An arginine in a helix of the ribonuclease VapC47, able both to pair with an acid and to lend its long stem to packing, marked the site addressed by a 72-residue minibinder. The structures and outcomes described here all came from computation, not from measurement.

Target sequence: MTVYLDTSVILRVLFRESNPTPDWGRWAAAYASRLWHTEGLRVVDRMRLNGAINDRQVAQLRREFDRVHRGLHIVSVSERVLARAGDALPTVVGTLDAIHLATALCLRDTTEIDAFLTHDTQLGTAAAAMGFVVHGL

Starting binder: SDEEEEQKRVEFLAKKLVKLVDEVKEASGGKGSEDAFLVKATNILEKEYPDITQKEANKILKLVRAELKRQQ

A model of the two together, with the target as the first chain:
Amino acid sequence: MTVYLDTSVILRVLFRESNPTPDWGRWAAAYASRLWHTEGLRVVDRMRLNGAINDRQVAQLRREFDRVHRGLHIVSVSERVLARAGDALPTVVGTLDAIHLATALCLRDTTEIDAFLTHDTQLGTAAAAMGFVVHGL
Amino acid sequence: SDEEEEQKRVEFLAKKLVKLVDEVKEASGGKGSEDAFLVKATNILEKEYPDITQKEANKILKLVRAELKRQQ
């Protein structure tokens, strides 16, 4: 099974939140946008600024993020992806969600994607409307 | 540019992408799937040629898939 993972799926596992995807690490191939790493680091920085974690914990999370990043097949945020993210979509999504969806759409030109995994209902609705099988809602 | 110039560009980029796939595969020691090699090679190509359009990408990928199949 080949999957596309949005950032929410990866972060739920890395932050050890409740109800992470039960299939983590079991896929034949897992693809993600280069955007996921930046999004995750913005969350870590917000946690640091809010006092939720200290500098040692930030360093540990960054190392874990890098390890996960190396284990995923990363798709660049190319100009082609950005152009597609700006095209009309069937439902409301924000810019970052549109980039995730566009990445998966461009990726389908190159490889089969059996499922789009997200914990975000708005993104999942848009992905389903574009013909993806959606898991994780 | 006209359609002839567009086709020459598509063919040039397709040849570059095939070469990039070979380089990615060699760097991996041949470990991995053809699709994953193509995804990584496409990342590299689009970094060098960021103005590739979706229409061009469709044509490039069609030529590249045909060539990679012929090499099997």
């Amino acid at each position: 099974m080949t999957v596309y993972l949005d950032t929410s799926v990866i972060l739920r596992v890395l932050f050890r939140e409740s109800n992470p995807t039960p299939d983590w690490g079991r896929w034949a191939a897992a693809y993600a946008s280069r955007l996921w790493h930046t999004e995750g680091l913005r969350v870590v920085d917000r946690m640091r600024l809010n006092g939720a974690i200290n500098d040692r914990q930030v360093a540990q999370l960054r190392r874990e993020f890098d390890r996960v990043h190396r284990g995923l097949h990363i798709v660049s945020v190319s100009e082609r992806v950005l152009a597609r993210a700006g095209d009309a979509l069937p439902t409301v999504v924000g810019t970052l969600d549109a980039i995730h969806l566009a990445t998966a759409l461009c990726l389908r030109d190159t490889t089969e994607i059996d499922a789009f995994l997200t914990h975000d209902t708005q993104l999942g609705t848009a992905a389903a409307a574009m013909g993806f099988v959606v898991h994780g809602l | 540019s006209d359609e002839e110039e567009e086709q020459k560009r598509v063919e040039f980029l397709a040849k570059k992408l095939v070469k990039l796939v070979d380089e990615v595969k060699e760097a991996s020691g041949g470990k991995g799937s053809e699709d994953a090699f193509l995804v990584k090679a496409t990342n590299i190509l689009e970094k060098e040629y960021p103005d590739i359009t979706q229409k061009e990408a469709n044509k490039i990928l069609k030529l590249v898939r045909a060539e990679l199949k012929r090499q099997q």

The binder began with its second and third helices against the target. Its E46 formed a salt bridge with that arginine, R80, while its V39 rested on target Y31, L107 and T110. Each candidate was compared with the parent sequence, the best design up to that point.

## Candidate 1

D35→Q/V39→Q/A57→Q was predicted to destabilize the complex greatly. In the parent, D35 hydrogen-bonded to target T111 and A57 packed against target R80. Glutamine may have been too long and polar for the largely hydrophobic patch under V39, but no reliable pose emerged to single out a cause.

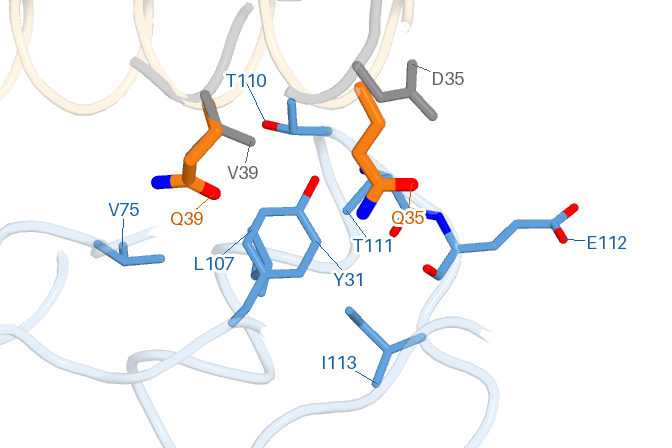
V39→Q/D35→Q on the parent's pose near target Y31, L107 and T111, with old side chains gray, new ones orange and target residues blue. Dashes in these pictures mark polar contacts in a single prediction; the discussion ignores those that don't recur across predictions.

## Candidate 2

The calculation strongly disfavored V39→I/N43→M/A57→T/L61→Q, leaving the binder's placement uncertain. N43, in helix 2, had hydrogen-bonded to the backbone of target I74 and S76. Methionine cannot reproduce an amide's bonds, a plausible cost among the four changes.

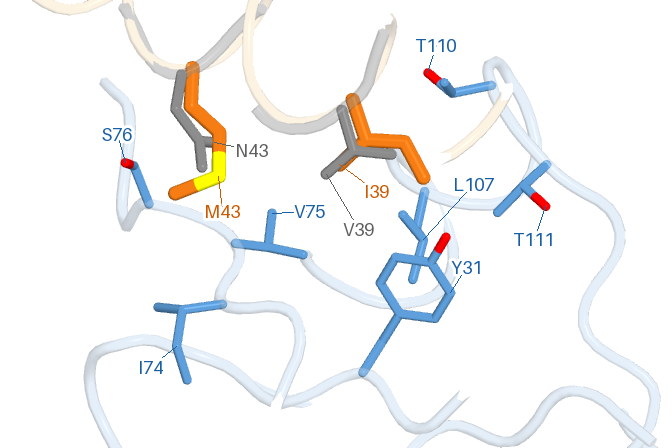
V39→I/N43→M on the parent's pose near target Y31, I74 and S76.

## Candidate 3

E23→D/G29→K/A36→P/Q54→N was far inferior by the score and gave no dependable pose. Of the original residues, only Q54 engaged the target firmly, hydrogen-bonding to its R80 and D109. The shorter asparagine might have missed them, although the other changes could have disturbed the binder's fold.

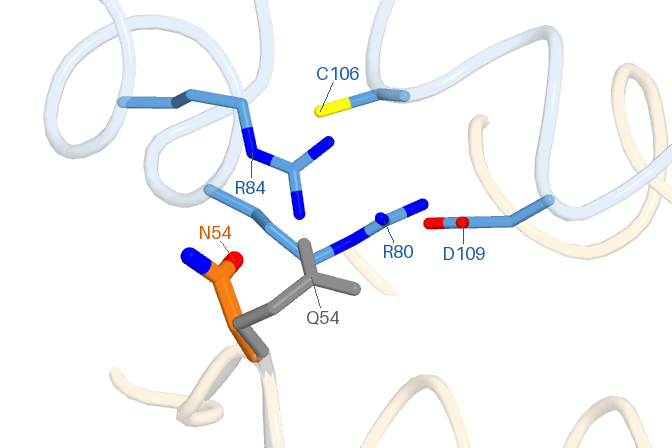
Q54→N on the parent's pose near target R80 and D109.

## Candidate 4

With A57→V alone, predicted affinity decreased sharply. The helix 3 alanine had packed against target R80, and the valine variant could not be placed with confidence. Its branched side chain apparently did not suit these particular surroundings.

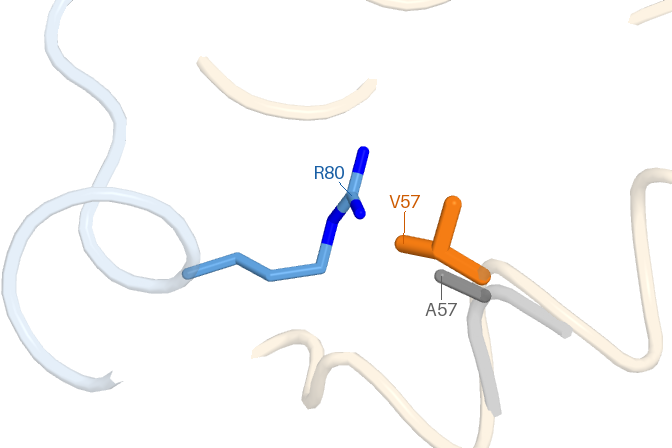
A57→V on the parent's pose beside target R80.

## Candidate 5

S33→K/A36→P/A57→V/R65→K was predicted to stabilize the complex and became the parent sequence. K33, in a loop, gained a hydrogen bond to the backbone of target A28, and P36 packed on target H73, which alanine had only grazed. K65 packed on target T110 and bonded to the backbone of D109, whereas arginine had bonded to that of T110.

V57 now rested on target R80, though Q54 lost its packing there. Since valine had been disfavored alone, its effect evidently depended on the accompanying changes, none of which could be credited separately.

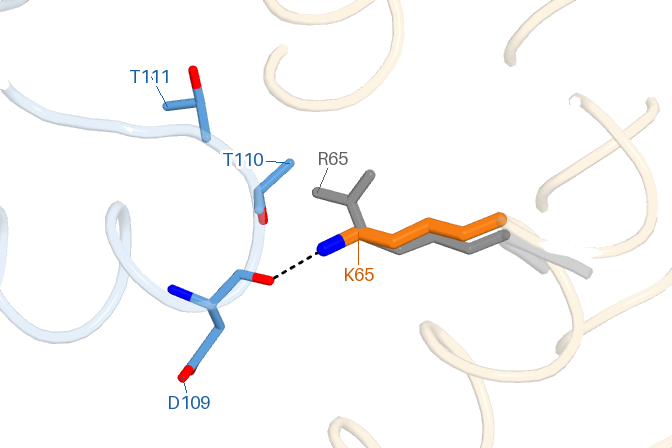
R65→K beside target D109, T110 and T111.

## Candidate 6

Predicted affinity increased with N58→K, which was carried forward. The helix 3 asparagine had hardly reached target D109, whereas lysine packed against it. Greater length and a positive charge near the acid probably helped, although no salt bridge was identified.

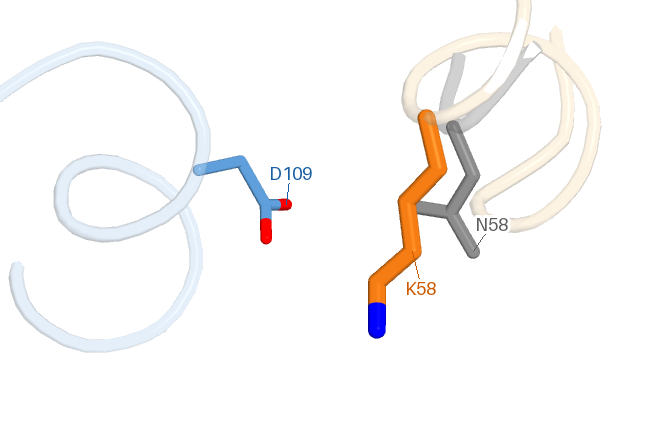
N58→K beside target D109.

## Candidate 7

P50→D/Q54→L/V57→A/L61→Q was computed to be highly unfavorable, and no trustworthy pose remained. Leucine could not keep the hydrogen bonds from Q54 to target R80 and D109. Aspartate may also have been repelled by target E79, which the loop residue P50 had brushed.

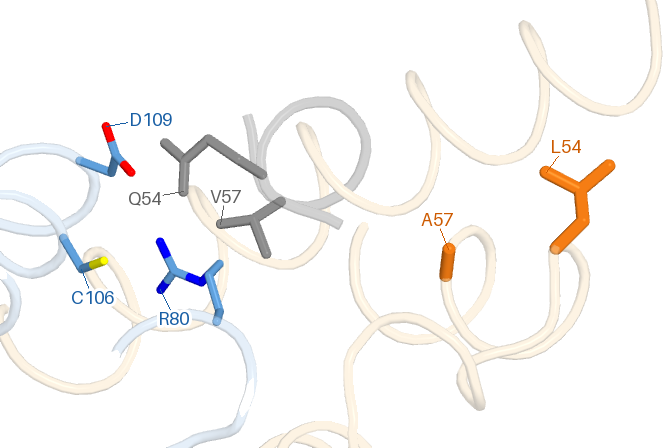
Q54→L/V57→A on the parent's pose near target R80 and D109.

## Candidate 8

T42→L left the score essentially unchanged and was not retained. Threonine had skimmed target R80 from helix 2, and leucine made similarly light contact with R80 and T110. Binder N43 picked up a hydrogen bond to target S76, without evident net benefit.

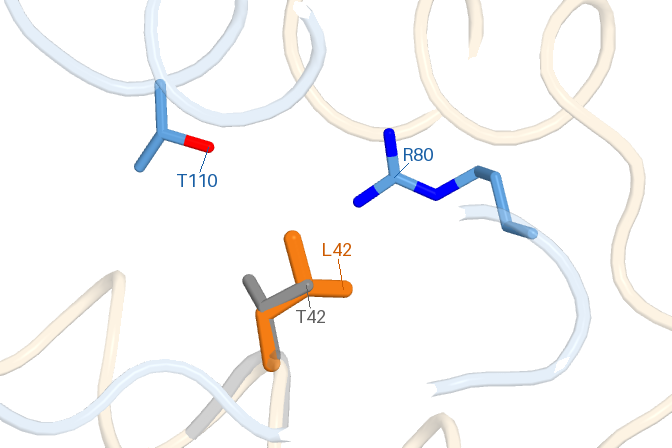
T42→L near target R80 and T110.

## Candidate 9

G29→K/P36→A/L61→I/R70→K was heavily disfavored by the calculation. Positions 29 and 70 still made no steady target contact, and A36 packed on target H73 as proline had. However, I61 only brushed target D109 and T110, where leucine had packed on D109, and K65 lost its bond to the D109 backbone. This loosening of helix 3 perhaps outweighed new packing between K33 and target A28.

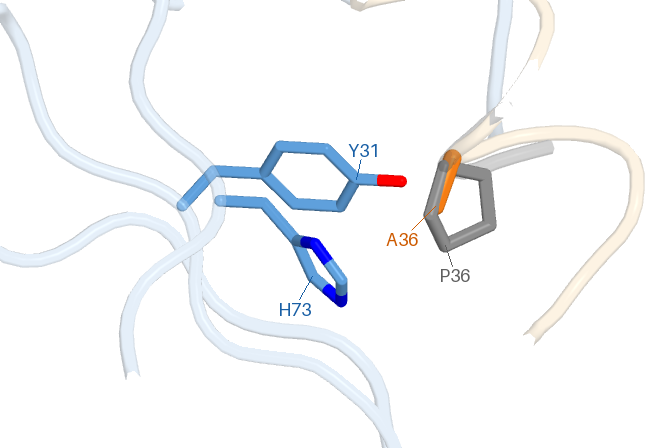
P36→A near target Y31 and H73.

## Candidate 10

Predicted affinity fell steeply with L38→V/V39→Y/K58→M, for which no convincing pose was found. Tyrosine may have crowded the patch that held valine, at target Y31, L107 and T110. The other changes shortened a side chain resting on T110 and removed the positive charge beside target D109.

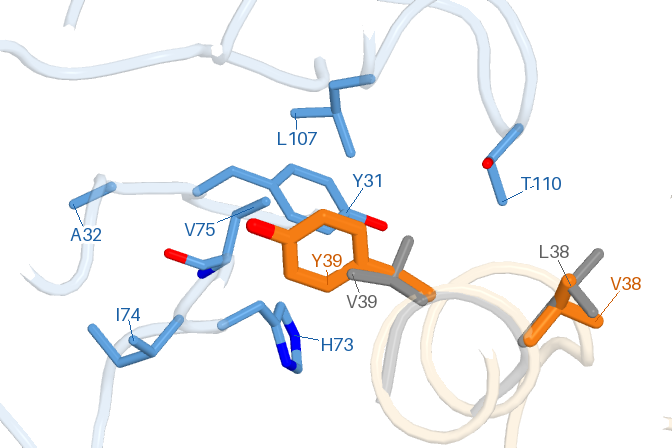
V39→Y/L38→V on the parent's pose near target Y31, L107 and T110.

## Candidate 11

Q54→S was about neutral in the calculation, so the parent sequence stood. Serine packed on target R80 but lacked glutamine's hydrogen bonds to R80 and D109. Those bonds thus appeared dispensable here, weakening them as an explanation for candidates 3 and 7.

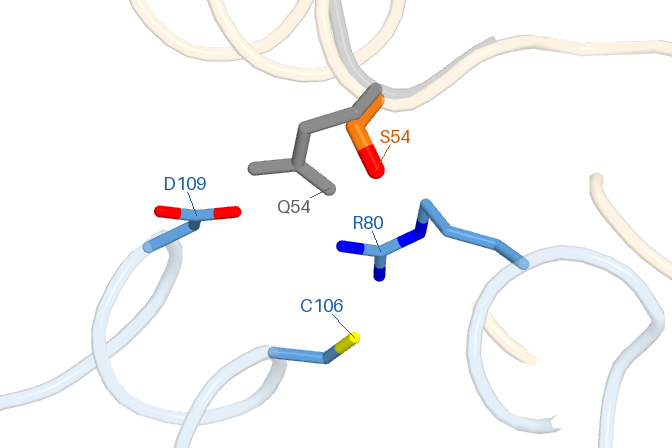
Q54→S near target R80 and D109.

## Candidate 12

K33→P/P36→L/E46→K/Q54→M was predicted to destabilize the complex severely, and its orientation was unresolved. E46 had packed on target S78 and paired with R80. Lysine would replace that attraction with repulsion, a likely penalty, though the loss of P36 against target H73 could also have mattered.

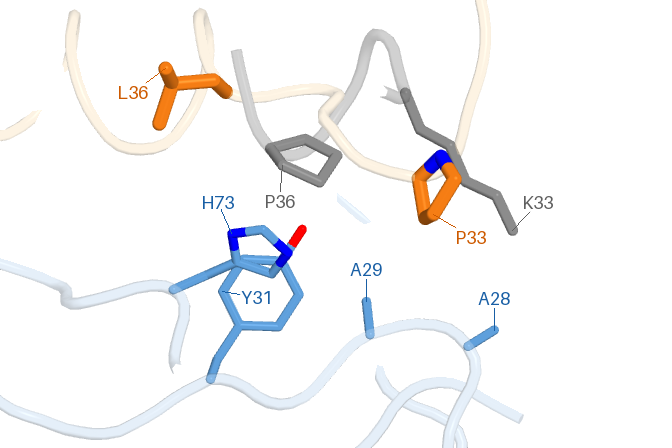
P36→L/K33→P on the parent's pose near target A28 and H73.

## Candidate 13

By the score, K33→E/N43→G/E46→R/Q54→S was much inferior. Position 46 again set a positive charge against target R80, while glycine removed the amide that bonded to the backbone of target I74 and S76 and probably weakened helix 2. Without a credible pose, these costs could not be separated.

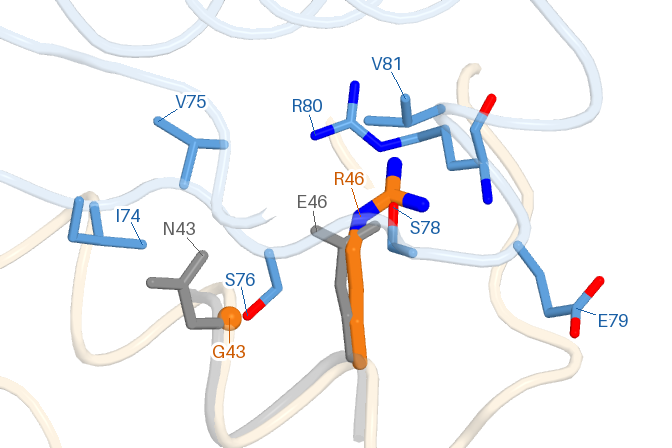
N43→G/E46→R on the parent's pose near target I74, S76 and R80.

## Candidate 14

L38→F was computed to be very unfavorable. Phenylalanine packed on target T110, as leucine had, but K65 lost a hydrogen bond to the T110 backbone. The ring may have displaced helix 3, although the contacts hardly explained so large an effect.

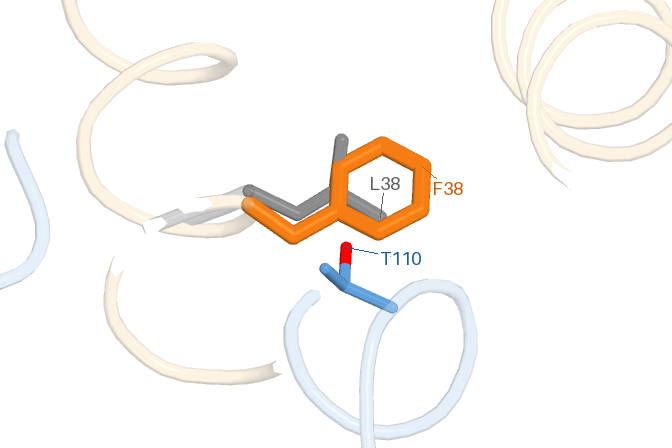
L38→F beside target T110.

## Candidate 15

V57→Q caused a large decrease in predicted affinity and left no reliable pose. Valine had packed against target R80. A longer, polar side chain presumably fitted that space poorly, consistent with candidate 1.

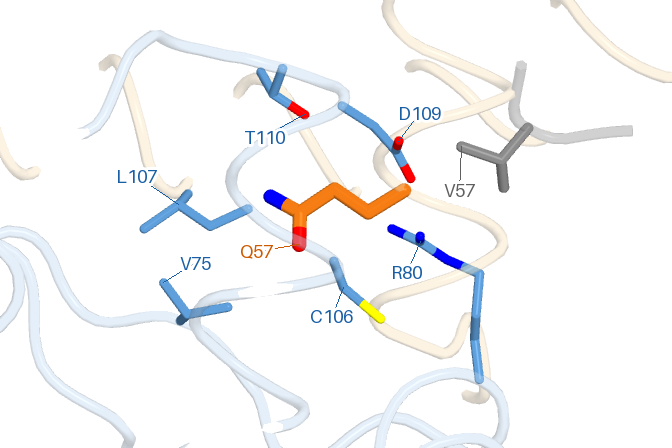
V57→Q on the parent's pose near target R80, C106 and D109.

## Candidate 16

The calculation weighed heavily against L38→F/E46→Q/T53→I/L61→Q and could not settle on a pose. Glutamine at 46 removed the charge pairing with target R80, which T53 had scarcely touched, and glutamine at 61 replaced the leucine on target D109. Because L38→F was already costly alone, the other changes could not be judged.

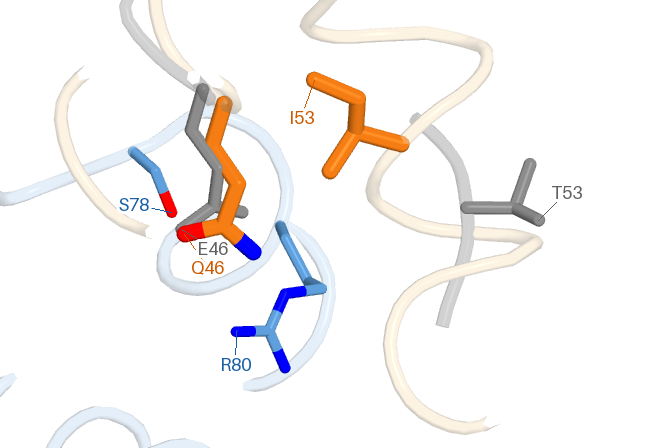
E46→Q/T53→I on the parent's pose near target S78 and R80.

## Candidate 17

T42→L/Q54→S/L61→A was favored by the calculation and was adopted. L42 still only skimmed target R80 and T110, but S54 now hydrogen-bonded to R80 and D109. A61 packed on target T110 rather than D109, and V57 gained packing on D109. Meanwhile, L38 and V39 lost their packing on T110, and K65 its bond to the D109 backbone.

The smaller alanine may have let helix 3 settle differently. The other two changes had each been neutral alone, but L61→A was never isolated, so the gain belonged to the combination.

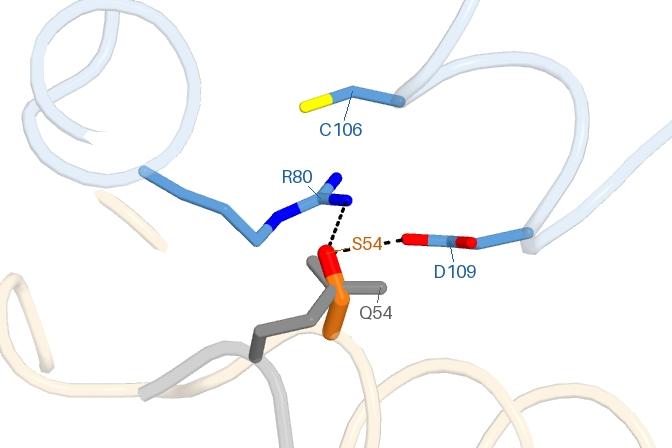
Q54→S near target R80, C106 and D109.

## What the target favored

Candidate 17 was the best design overall, far superior to the start by the score and with a confidently predicted interface. It carried S33→K/A36→P/T42→L/Q54→S/A57→V/N58→K/L61→A/R65→K.

Final binder: SDEEEEQKRVEFLAKKLVKLVDEVKEASGGKGKEDPFLVKALNILEKEYPDITSKEVKKIAKLVKAELKRQQ

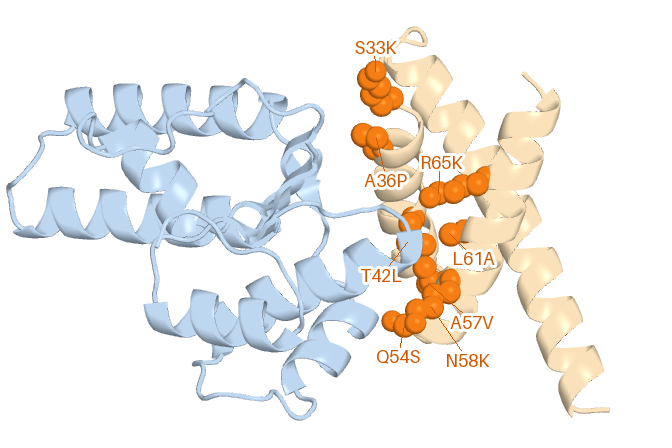
The final complex, with the target pale blue, the binder pale orange and side chains that differ from the start shown as orange spheres.

Along binder helix 2, the predictions favored an acid at 46 facing target R80, an amide at 43 for the backbone of I74 and S76, and a compact hydrophobic residue at 39 on Y31 and L107. These preferences were inferred from retained contacts, since those positions were only altered alongside others. Binder D35 bonded to target T111 and P36 rested on H73, while the loop residue P50 packed on E79.

Along helix 3, the clearest preference was lysine at 58 beside target D109. The favored combination added a small polar residue at 54 between target R80 and D109, valine at 57 against both, alanine at 61 on T110, and lysine at 65 bonding to the T110 backbone.

The predictions argued against phenylalanine at 38, glutamine at 57 and, less directly, a positive charge at 46 or a bulky or polar residue at 39. Valine at 57 was favored only in company, so side chains on this surface were best judged together.